Client: My target is a PAS domain-containing protein from Nisaea, or possibly just one domain of it. Its sequence is: MNLSDVDSDFTAEDLASYAQRAMYGYWLDARGEAILPPKSALDPVEFPRQSLSSIAVVEPIGDGDFRIRIVGTGVRSAVGRDDTGQQVSQIPGTENALARLLQCRDTASAFYTGGPANWANGRQKFYTSLLLPFGAPQHVERIMLVFQFTHHTPANLMKPMPQLFMQPRC

My starting design is a minibinder of 75 residues: SVAEHYAAFAEIEEYLEFLEALGYDPRKVARAGRRLRAFFRFVMRSELRGRMTGDQLAEAMAEILRRIIDIKTDR

Predicted starting complex, target first:
């Protein structure tokens, strides 16, 4: 069993920003009793208001890589560029971020991650990112990233995000 | 304020951008955009500008967008 088996040691209260908490609640509601919310739950008009500026969406493209489908305006401003359309592996400083995206894809599990914002080209010191997968149960089709940029090292990063256990279908 | 009203419209423009990027029908997204710009112009030229906060305007436009996309997703 490689999906929904991962037990998480964080709660929604551990999420540093309002957008992260709000989007985590949205993701949990859209998922319900399923392993993942469907790709159709990536429905921007239903997202909590004012969350879009902190969001990016990526899709797996094979060879251990992801393409950026869209980057919100707040992330673009924080980094000073728009990476929409780019492959994550081709952005300098994304090695750890890419590793976490691969973990999210492979486990179909939410992750709360972050660290030095090496991919932000000196514009930001640290970041946190909530990774929320969408798709069919055995096939992650999209990952939403919800960013927060910070001036200090986040104390509780690199732990897996909470994931509800997959219950046996009884 | 007028600045808050334009910020509300910018938020709605971002919704439209996300819809297109996430694979919604671009003709339907464009049509929704035209209707929302017309609504925004109507509000800004009318007494409603003084009666609505930027947040109320953003919520009204978001509701219109949800209805347009939901009802008129057929091409």
């Amino acid at each position: 069993m490689n999906l929904s088996d991962v037990d998480s040691d964080f709660t929604a209260e551990d999420l540093a920003s309002y957008a992260q908490r709000a989007m985590y609640g949205y993701w949990l509601d859209a998922r319900g009793e399923a392993i993942l919310p469907p790709k159709s739950a990536l429905d921007p008009v239903e997202f909590p208001r004012q969350s879009l500026s902190s969001i990016a969406v990526v899709e797996p493209i094979g060879d251990g890589d992801f393409r950026i489908r869209i980057v919100g305006t707040g992330v673009r401003s924080a980094v000073g560029r728009d990476d929409t359309g780019q492959q994550v592996s081709q952005i300098p400083g994304t090695e750890n971020a890419l590793a976490r995206l691969l973990q999210c894809r492979d486990t179909a599990s939410a992750f709360y991650t972050g660290g030095p914002a090496n991919w932000a080209n000196g514009r930001q010191k640290f970041y946190t990112s909530l990774l929320l997968p969408f798709g069919a149960p055995q096939h992650v089709e999209r990952i939403m990233l919800v960013f927060q940029f910070t001036h200090h090292t986040p104390a509780n990063l690199m732990k897996p995000m909470p994931q509800l256990f997959m219950q046996p279908r009884c | 304020s007028v600045a808050e009203h334009y910020a509300a419209f910018a938020e709605i423009e971002e919704y439209l951008e996300f819809l297109e990027a996430l694979g919604y029908d671009p003709r339907k997204v464009a049509r929704a955009g035209r209707r929302l710009r017309a609504f925004f112009r109507f509000v800004m030229r009318s007494e409603l500008r003084g009666r609505m906060t930027g947040d109320q305007l953003a919520e009204a436009m978001a509701e219109i967008l949800r209805r347009i996309i939901d009802i008129k997703t057929d091409r």

Where on the target does it sit?

Consultant: On a site formed mainly by target residues L42 to V57 and R69 to R76. Nonpolar side chains such as P44, V45, L52 and I70 lie among charged ones such as D43, E46, R49 and R76, and the binder faces them with helices 1 and 4. Every structure and outcome we discuss is computed, and none is measured.

Client: Taking the start as the current lead, how does a mutant with E11Q and F18L fare?

Consultant: It ranks far lower, so the start stays. On binder helix 1, E11 forms a salt bridge with target R49, while F18 rests against target P44, L52, I55, I70 and G72. The mutant has no reliable placement on the target. Losing the charge or shrinking the ring could each hurt, but this pair cannot separate them.

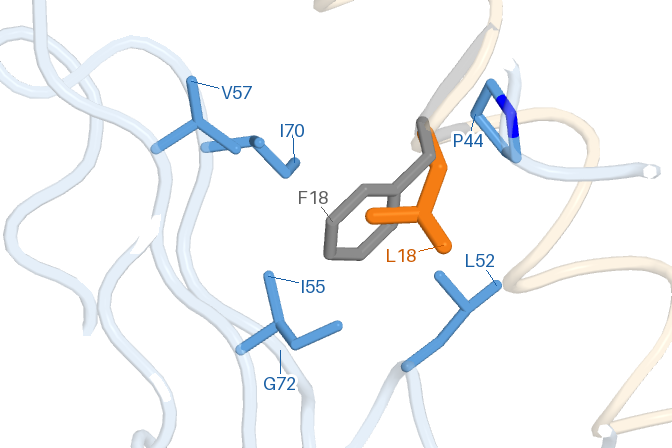
F18L, overlaid on the earlier pose, with the old side chain gray, the new one orange, and target P44, L52, I55, V57, I70 and G72 blue. In every panel, a dashed line is a polar contact in that particular model; the text goes by what most predictions agree on, which may be fewer bonds.

Client: What about D70H, on helix 4?

Consultant: That mutant is expected to be a stronger binder and becomes the current lead. Binder D70 has no lasting contact, whereas histidine hydrogen-bonds to target D43 and lies against E46. Binder Y24 also gains a hydrogen bond to the target's L42 backbone. A hydrogen-bond donor probably suits this acidic patch better than another acid does.

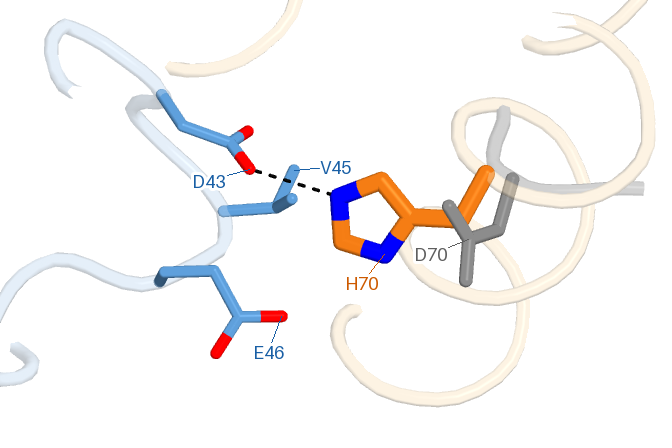
D70H beside target D43, V45 and E46.

Client: And A62L, on the same helix?

Consultant: It ranks higher, so the current lead now carries D70H and A62L. The alanine makes no steady contact, but leucine reaches target V45, and binder E11 also settles against target R49. The longer side chain plausibly buries nonpolar surface that alanine leaves uncovered.

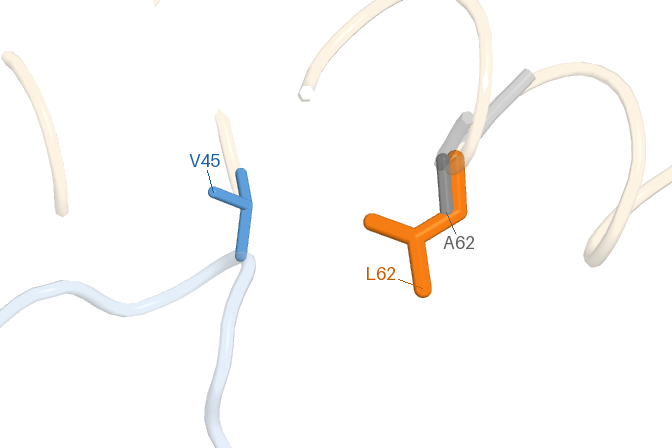
A62L with target V45.

Client: What happens with E11D and R66V together?

Consultant: By the model, this mutant is less likely to bind, and neither swap is kept. The shorter aspartate loses E11's salt bridge to target R49. On helix 4, valine still touches target V45 but cannot make arginine's hydrogen bond to its backbone. Binder D55 also loses its salt bridge to R49, and binder H70 a hydrogen bond to target E46. Either swap could be responsible.

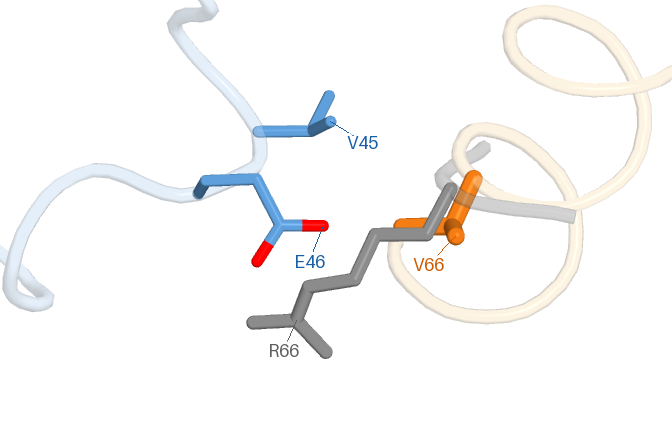
R66V near target V45 and E46.

Client: How about E14L with F18L?

Consultant: A much weaker binder is expected, so the current lead stands. Binder E14 hydrogen-bonds to both the side chain and backbone of target T73; leucine loses those bonds while still touching target L52 and S53. At binder position 18, leucine gives up target I55 and G72. Binder L19 gains contact with target V45, apparently too little to compensate.

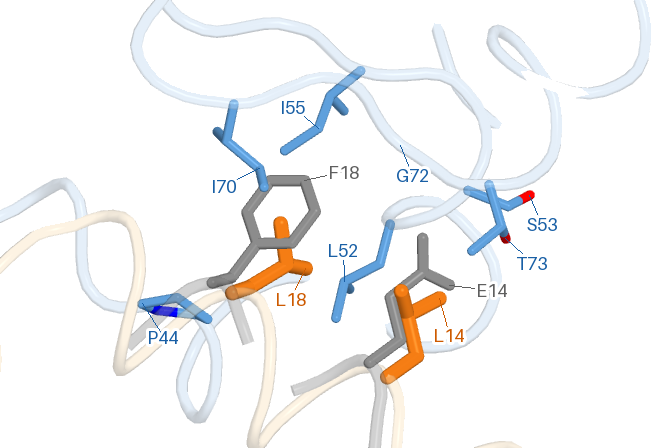
F18L and E14L among target P44, L52, S53, I55, I70, G72 and T73.

Client: What does A21G do, toward the end of helix 1?

Consultant: It ranks about the same and is not adopted. Glycine loses alanine's contact with target I70 but keeps the hydrogen bond to target R69, which uses the binder's backbone and needs no side chain. Binder E11 also lies less closely against target R49, and binder H70 loses its hydrogen bond to target E46, with no evident cost.

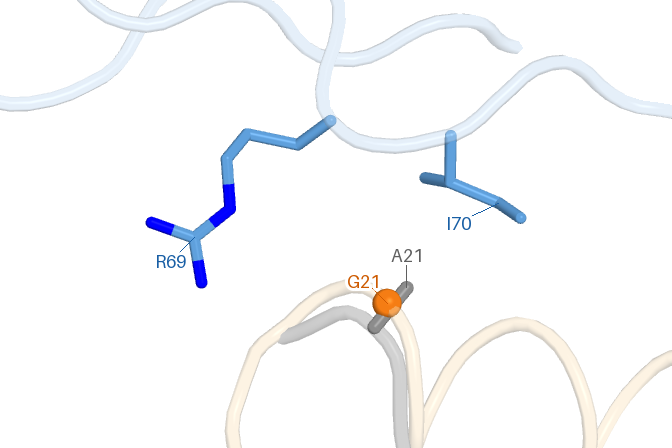
A21G next to target R69 and I70.

Client: And E17D, one turn back along the helix?

Consultant: The model finds it about as likely to bind, so E17 stays. Glutamate lies against target I70 and forms a salt bridge with R76, while aspartate only grazes I70 and loses the bridge. However, E17 also sits near the target's negative D82, so relief from that repulsion may offset the loss.

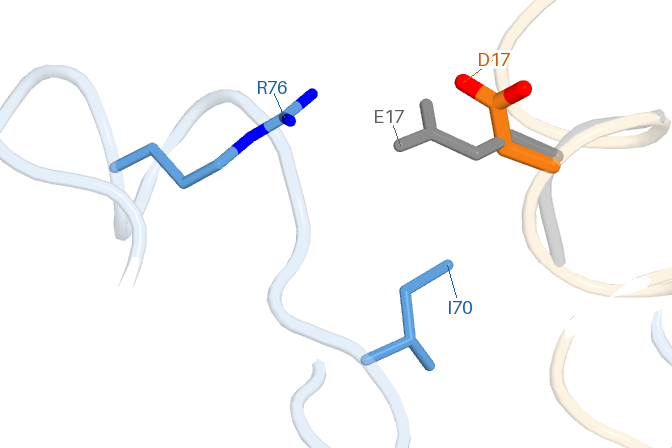
E17D with target I70 and R76.

Client: Suppose the swaps are Y24F and L36A.

Consultant: This mutant ranks higher, and both join the current lead. In the binder loop, phenylalanine keeps the ring against target D43 and P44 but lacks tyrosine's hydrogen bonds to D43 and the L42 backbone. Binder L19 gains contact with target V45. Position 36, on binder helix 2, has no steady target contact before or after. These contacts don't clearly explain the gain, and neither swap can take sole credit.

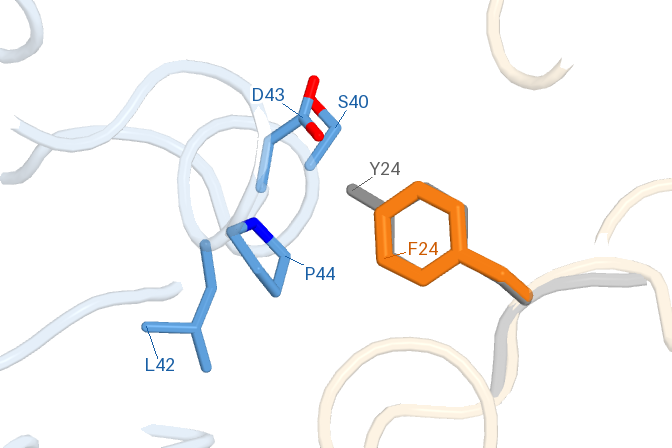
Y24F alongside target S40, L42, D43 and P44.

Client: What is the prediction for L62N?

Consultant: It is far less likely to bind, by the model, so leucine remains. In the current lead, L62 rests against target V45 and R49, and asparagine holds neither. Helix 1 is affected too, as binder E17 and L22 lose contact with target I70 and V57, respectively. This suggests that nonpolar packing at position 62 helps seat the whole binder.

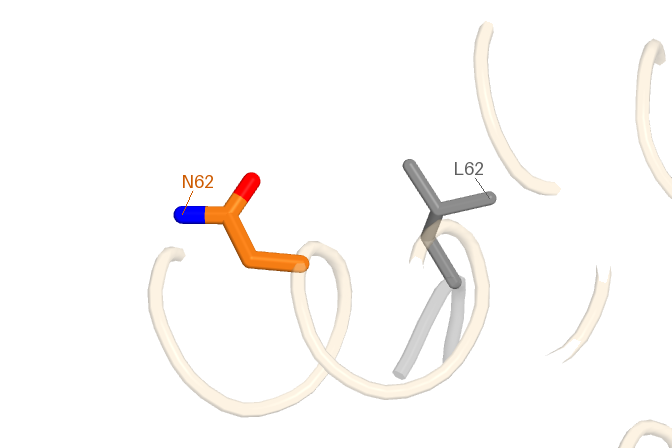
L62N, with the old binder overlaid on the new pose and no target residue near enough to draw.

Client: How do F18E and L19R fare together?

Consultant: They rank far lower and are dropped. Binder F18 occupies the nonpolar middle of the site, and L19 covers target P44 and V45. The model cannot place this mutant with confidence, so its contacts are unknown. Burying charges on such a surface probably costs them their water without supplying partners in return.

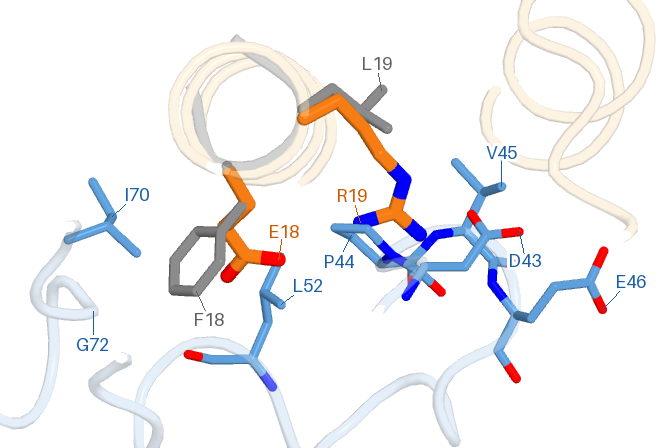
F18E and L19R, overlaid on the earlier pose, with target D43, P44, V45, E46, L52, I70 and G72.

Client: And Y15E with L22Y?

Consultant: That mutant is expected to be a far weaker binder, leaving the current lead in place. On helix 1, Y15 lies against target P44, V45 and L52, and L22 against P44 and V57. No dependable arrangement emerges after the swaps. The cause could be a charge replacing one ring, the bulk of the new ring, or both.

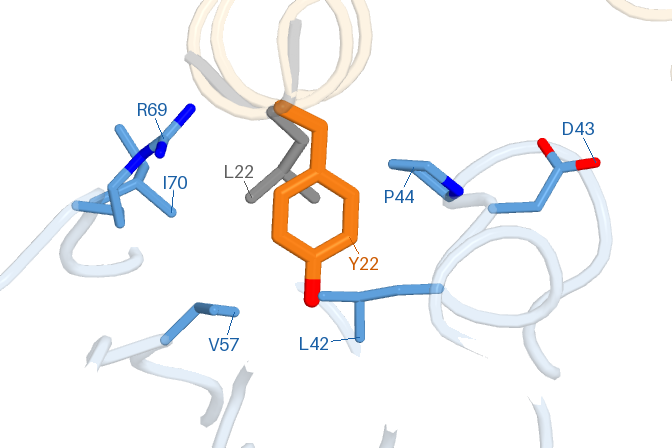
L22Y, overlaid on the earlier pose, with target L42, D43, P44, V57, R69 and I70.

Client: What about E59D, on helix 4?

Consultant: The ranking is essentially unchanged, and E59 is retained. Glutamate both leans on target R49 and forms a salt bridge with it, while aspartate keeps only the bridge. Here the negative charge seems to matter more than the length.

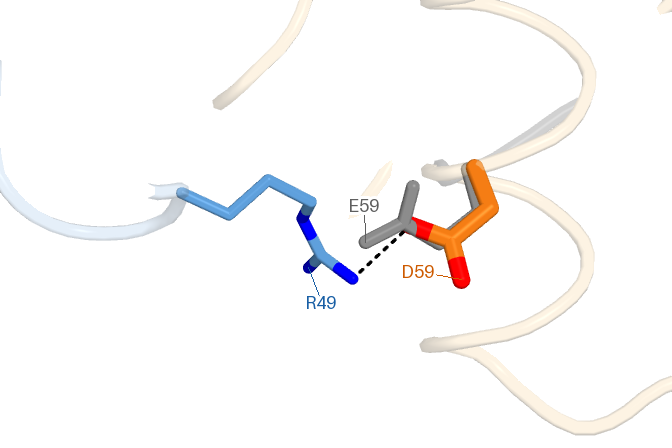
E59D with target R49.

Client: How does F18I do on its own?

Consultant: It ranks lower, so phenylalanine stays. Isoleucine still touches target P44, L52 and I70 but misses I55 and G72. Because this swap comes alone, it suggests that being nonpolar is not enough here: the broad ring covers surface that a smaller, branched side chain cannot.

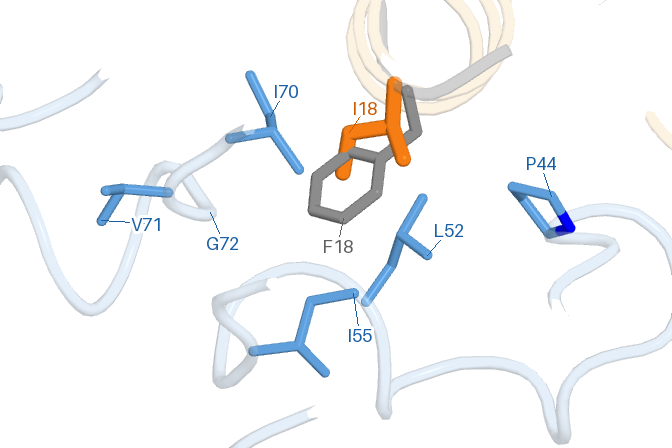
F18I amid target P44, L52, I55, I70, V71 and G72.

Client: What of L22H combined with L62F?

Consultant: Binding is much less likely, by the model, and both leucines are kept. Binder L22 meets target P44 and V57, and binder L62 meets target V45 and R49, but the mutant's position is too uncertain to assign contacts. Histidine adds polarity and phenylalanine adds bulk, and either might spoil the fit.

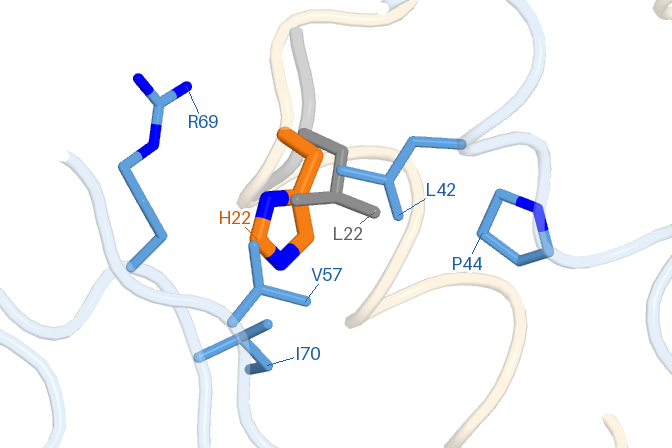
L22H, overlaid on the earlier pose, with target L42, P44, V57, R69 and I70.

Client: And E14I with E59R?

Consultant: A weaker binder is expected, so neither goes forward. Isoleucine touches target L52 and T73 but cannot make E14's hydrogen bonds to T73. Arginine at binder position 59 replaces a salt bridge with a positive charge beside target R49. Both changes look unfavorable, though their shares are unknown.

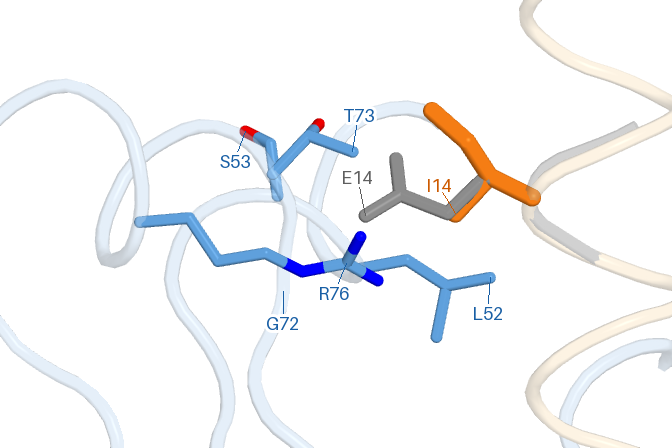
E14I near target L52, S53, G72, T73 and R76.

Client: Where does E17K with L62Y land?

Consultant: It ranks lower than the current lead and is set aside. Lysine turns the salt bridge with target R76 into a meeting of like charges. Tyrosine keeps leucine's contacts and adds hydrogen bonds to the target backbone at V45 and F47. Elsewhere, binder E11 and I69 gain contacts, while E59 and R66 give some up. Repulsion may outweigh the gains, but tyrosine's own effect is not isolated.

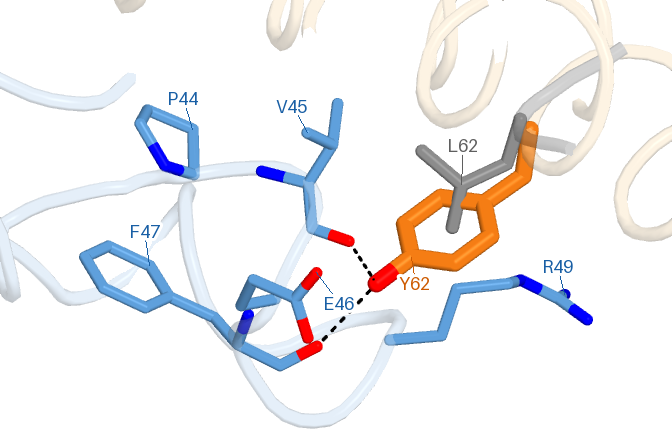
L62Y with target P44, V45, E46, F47 and R49.

Client: What does L22Y do by itself?

Consultant: It ranks far lower, so L22 stays. Tyrosine retains leucine's contacts with target P44 and V57 and adds L42, F47 and I70, so lost contacts don't explain the result. The larger, more polar side chain may fit this recess poorly. Touching more residues need not improve a design.

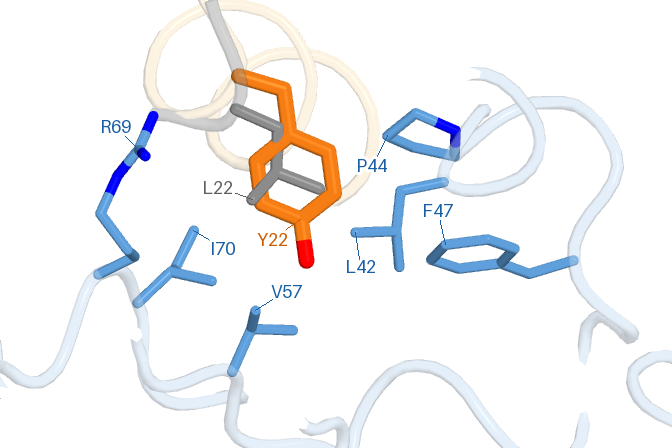
L22Y among target L42, P44, F47, V57, R69 and I70.

Client: Which design comes out best overall?

Consultant: The one carrying Y24F, L36A, A62L and D70H. It ranks far higher than the start, and its interface is predicted with confidence. Its sequence is: SVAEHYAAFAEIEEYLEFLEALGFDPRKVARAGRRARAFFRFVMRSELRGRMTGDQLAEAMLEILRRIIHIKTDR

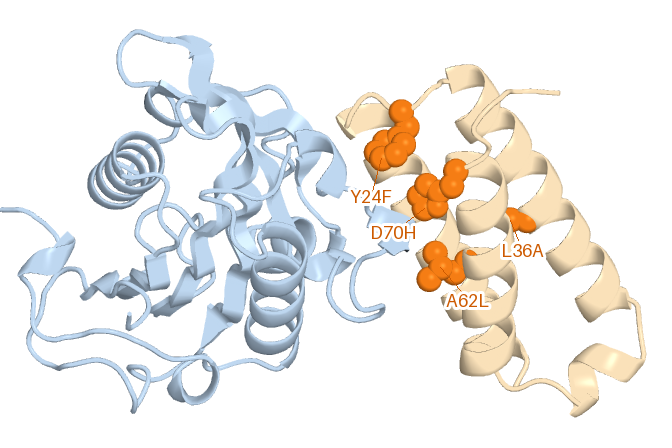
The final complex, with the target pale blue, the binder pale orange, and side chains that differ from the start as orange spheres.

Client: So what does this target want from a binder?

Consultant: The predictions favor a closely fitted nonpolar core. On the binder, that means phenylalanine at 18 spanning target P44, L52, I55, I70 and G72, leucine at 22 against P44 and V57, and leucine at 62 against V45. Single swaps support all three. Binder Y15, L19, F24 and L65 extend that surface, though their individual worth is less certain.

Around the core, the predictions favor complementary polar groups, most clearly histidine at binder position 70 beside target D43 and E46. With less direct support, they favor acids at binder positions 11, 55 and 59 facing target R49, glutamate at 14 for target T73, and arginine at 66 for the target's V45 backbone and E46. The binder tolerates glycine at 21 and aspartate at 17 or 59.

They argue against shrinking the ring at 18, or placing tyrosine at 22 or asparagine at 62. The paired swaps also suggest avoiding charges in the nonpolar core and positive side chains beside target R49 or R76.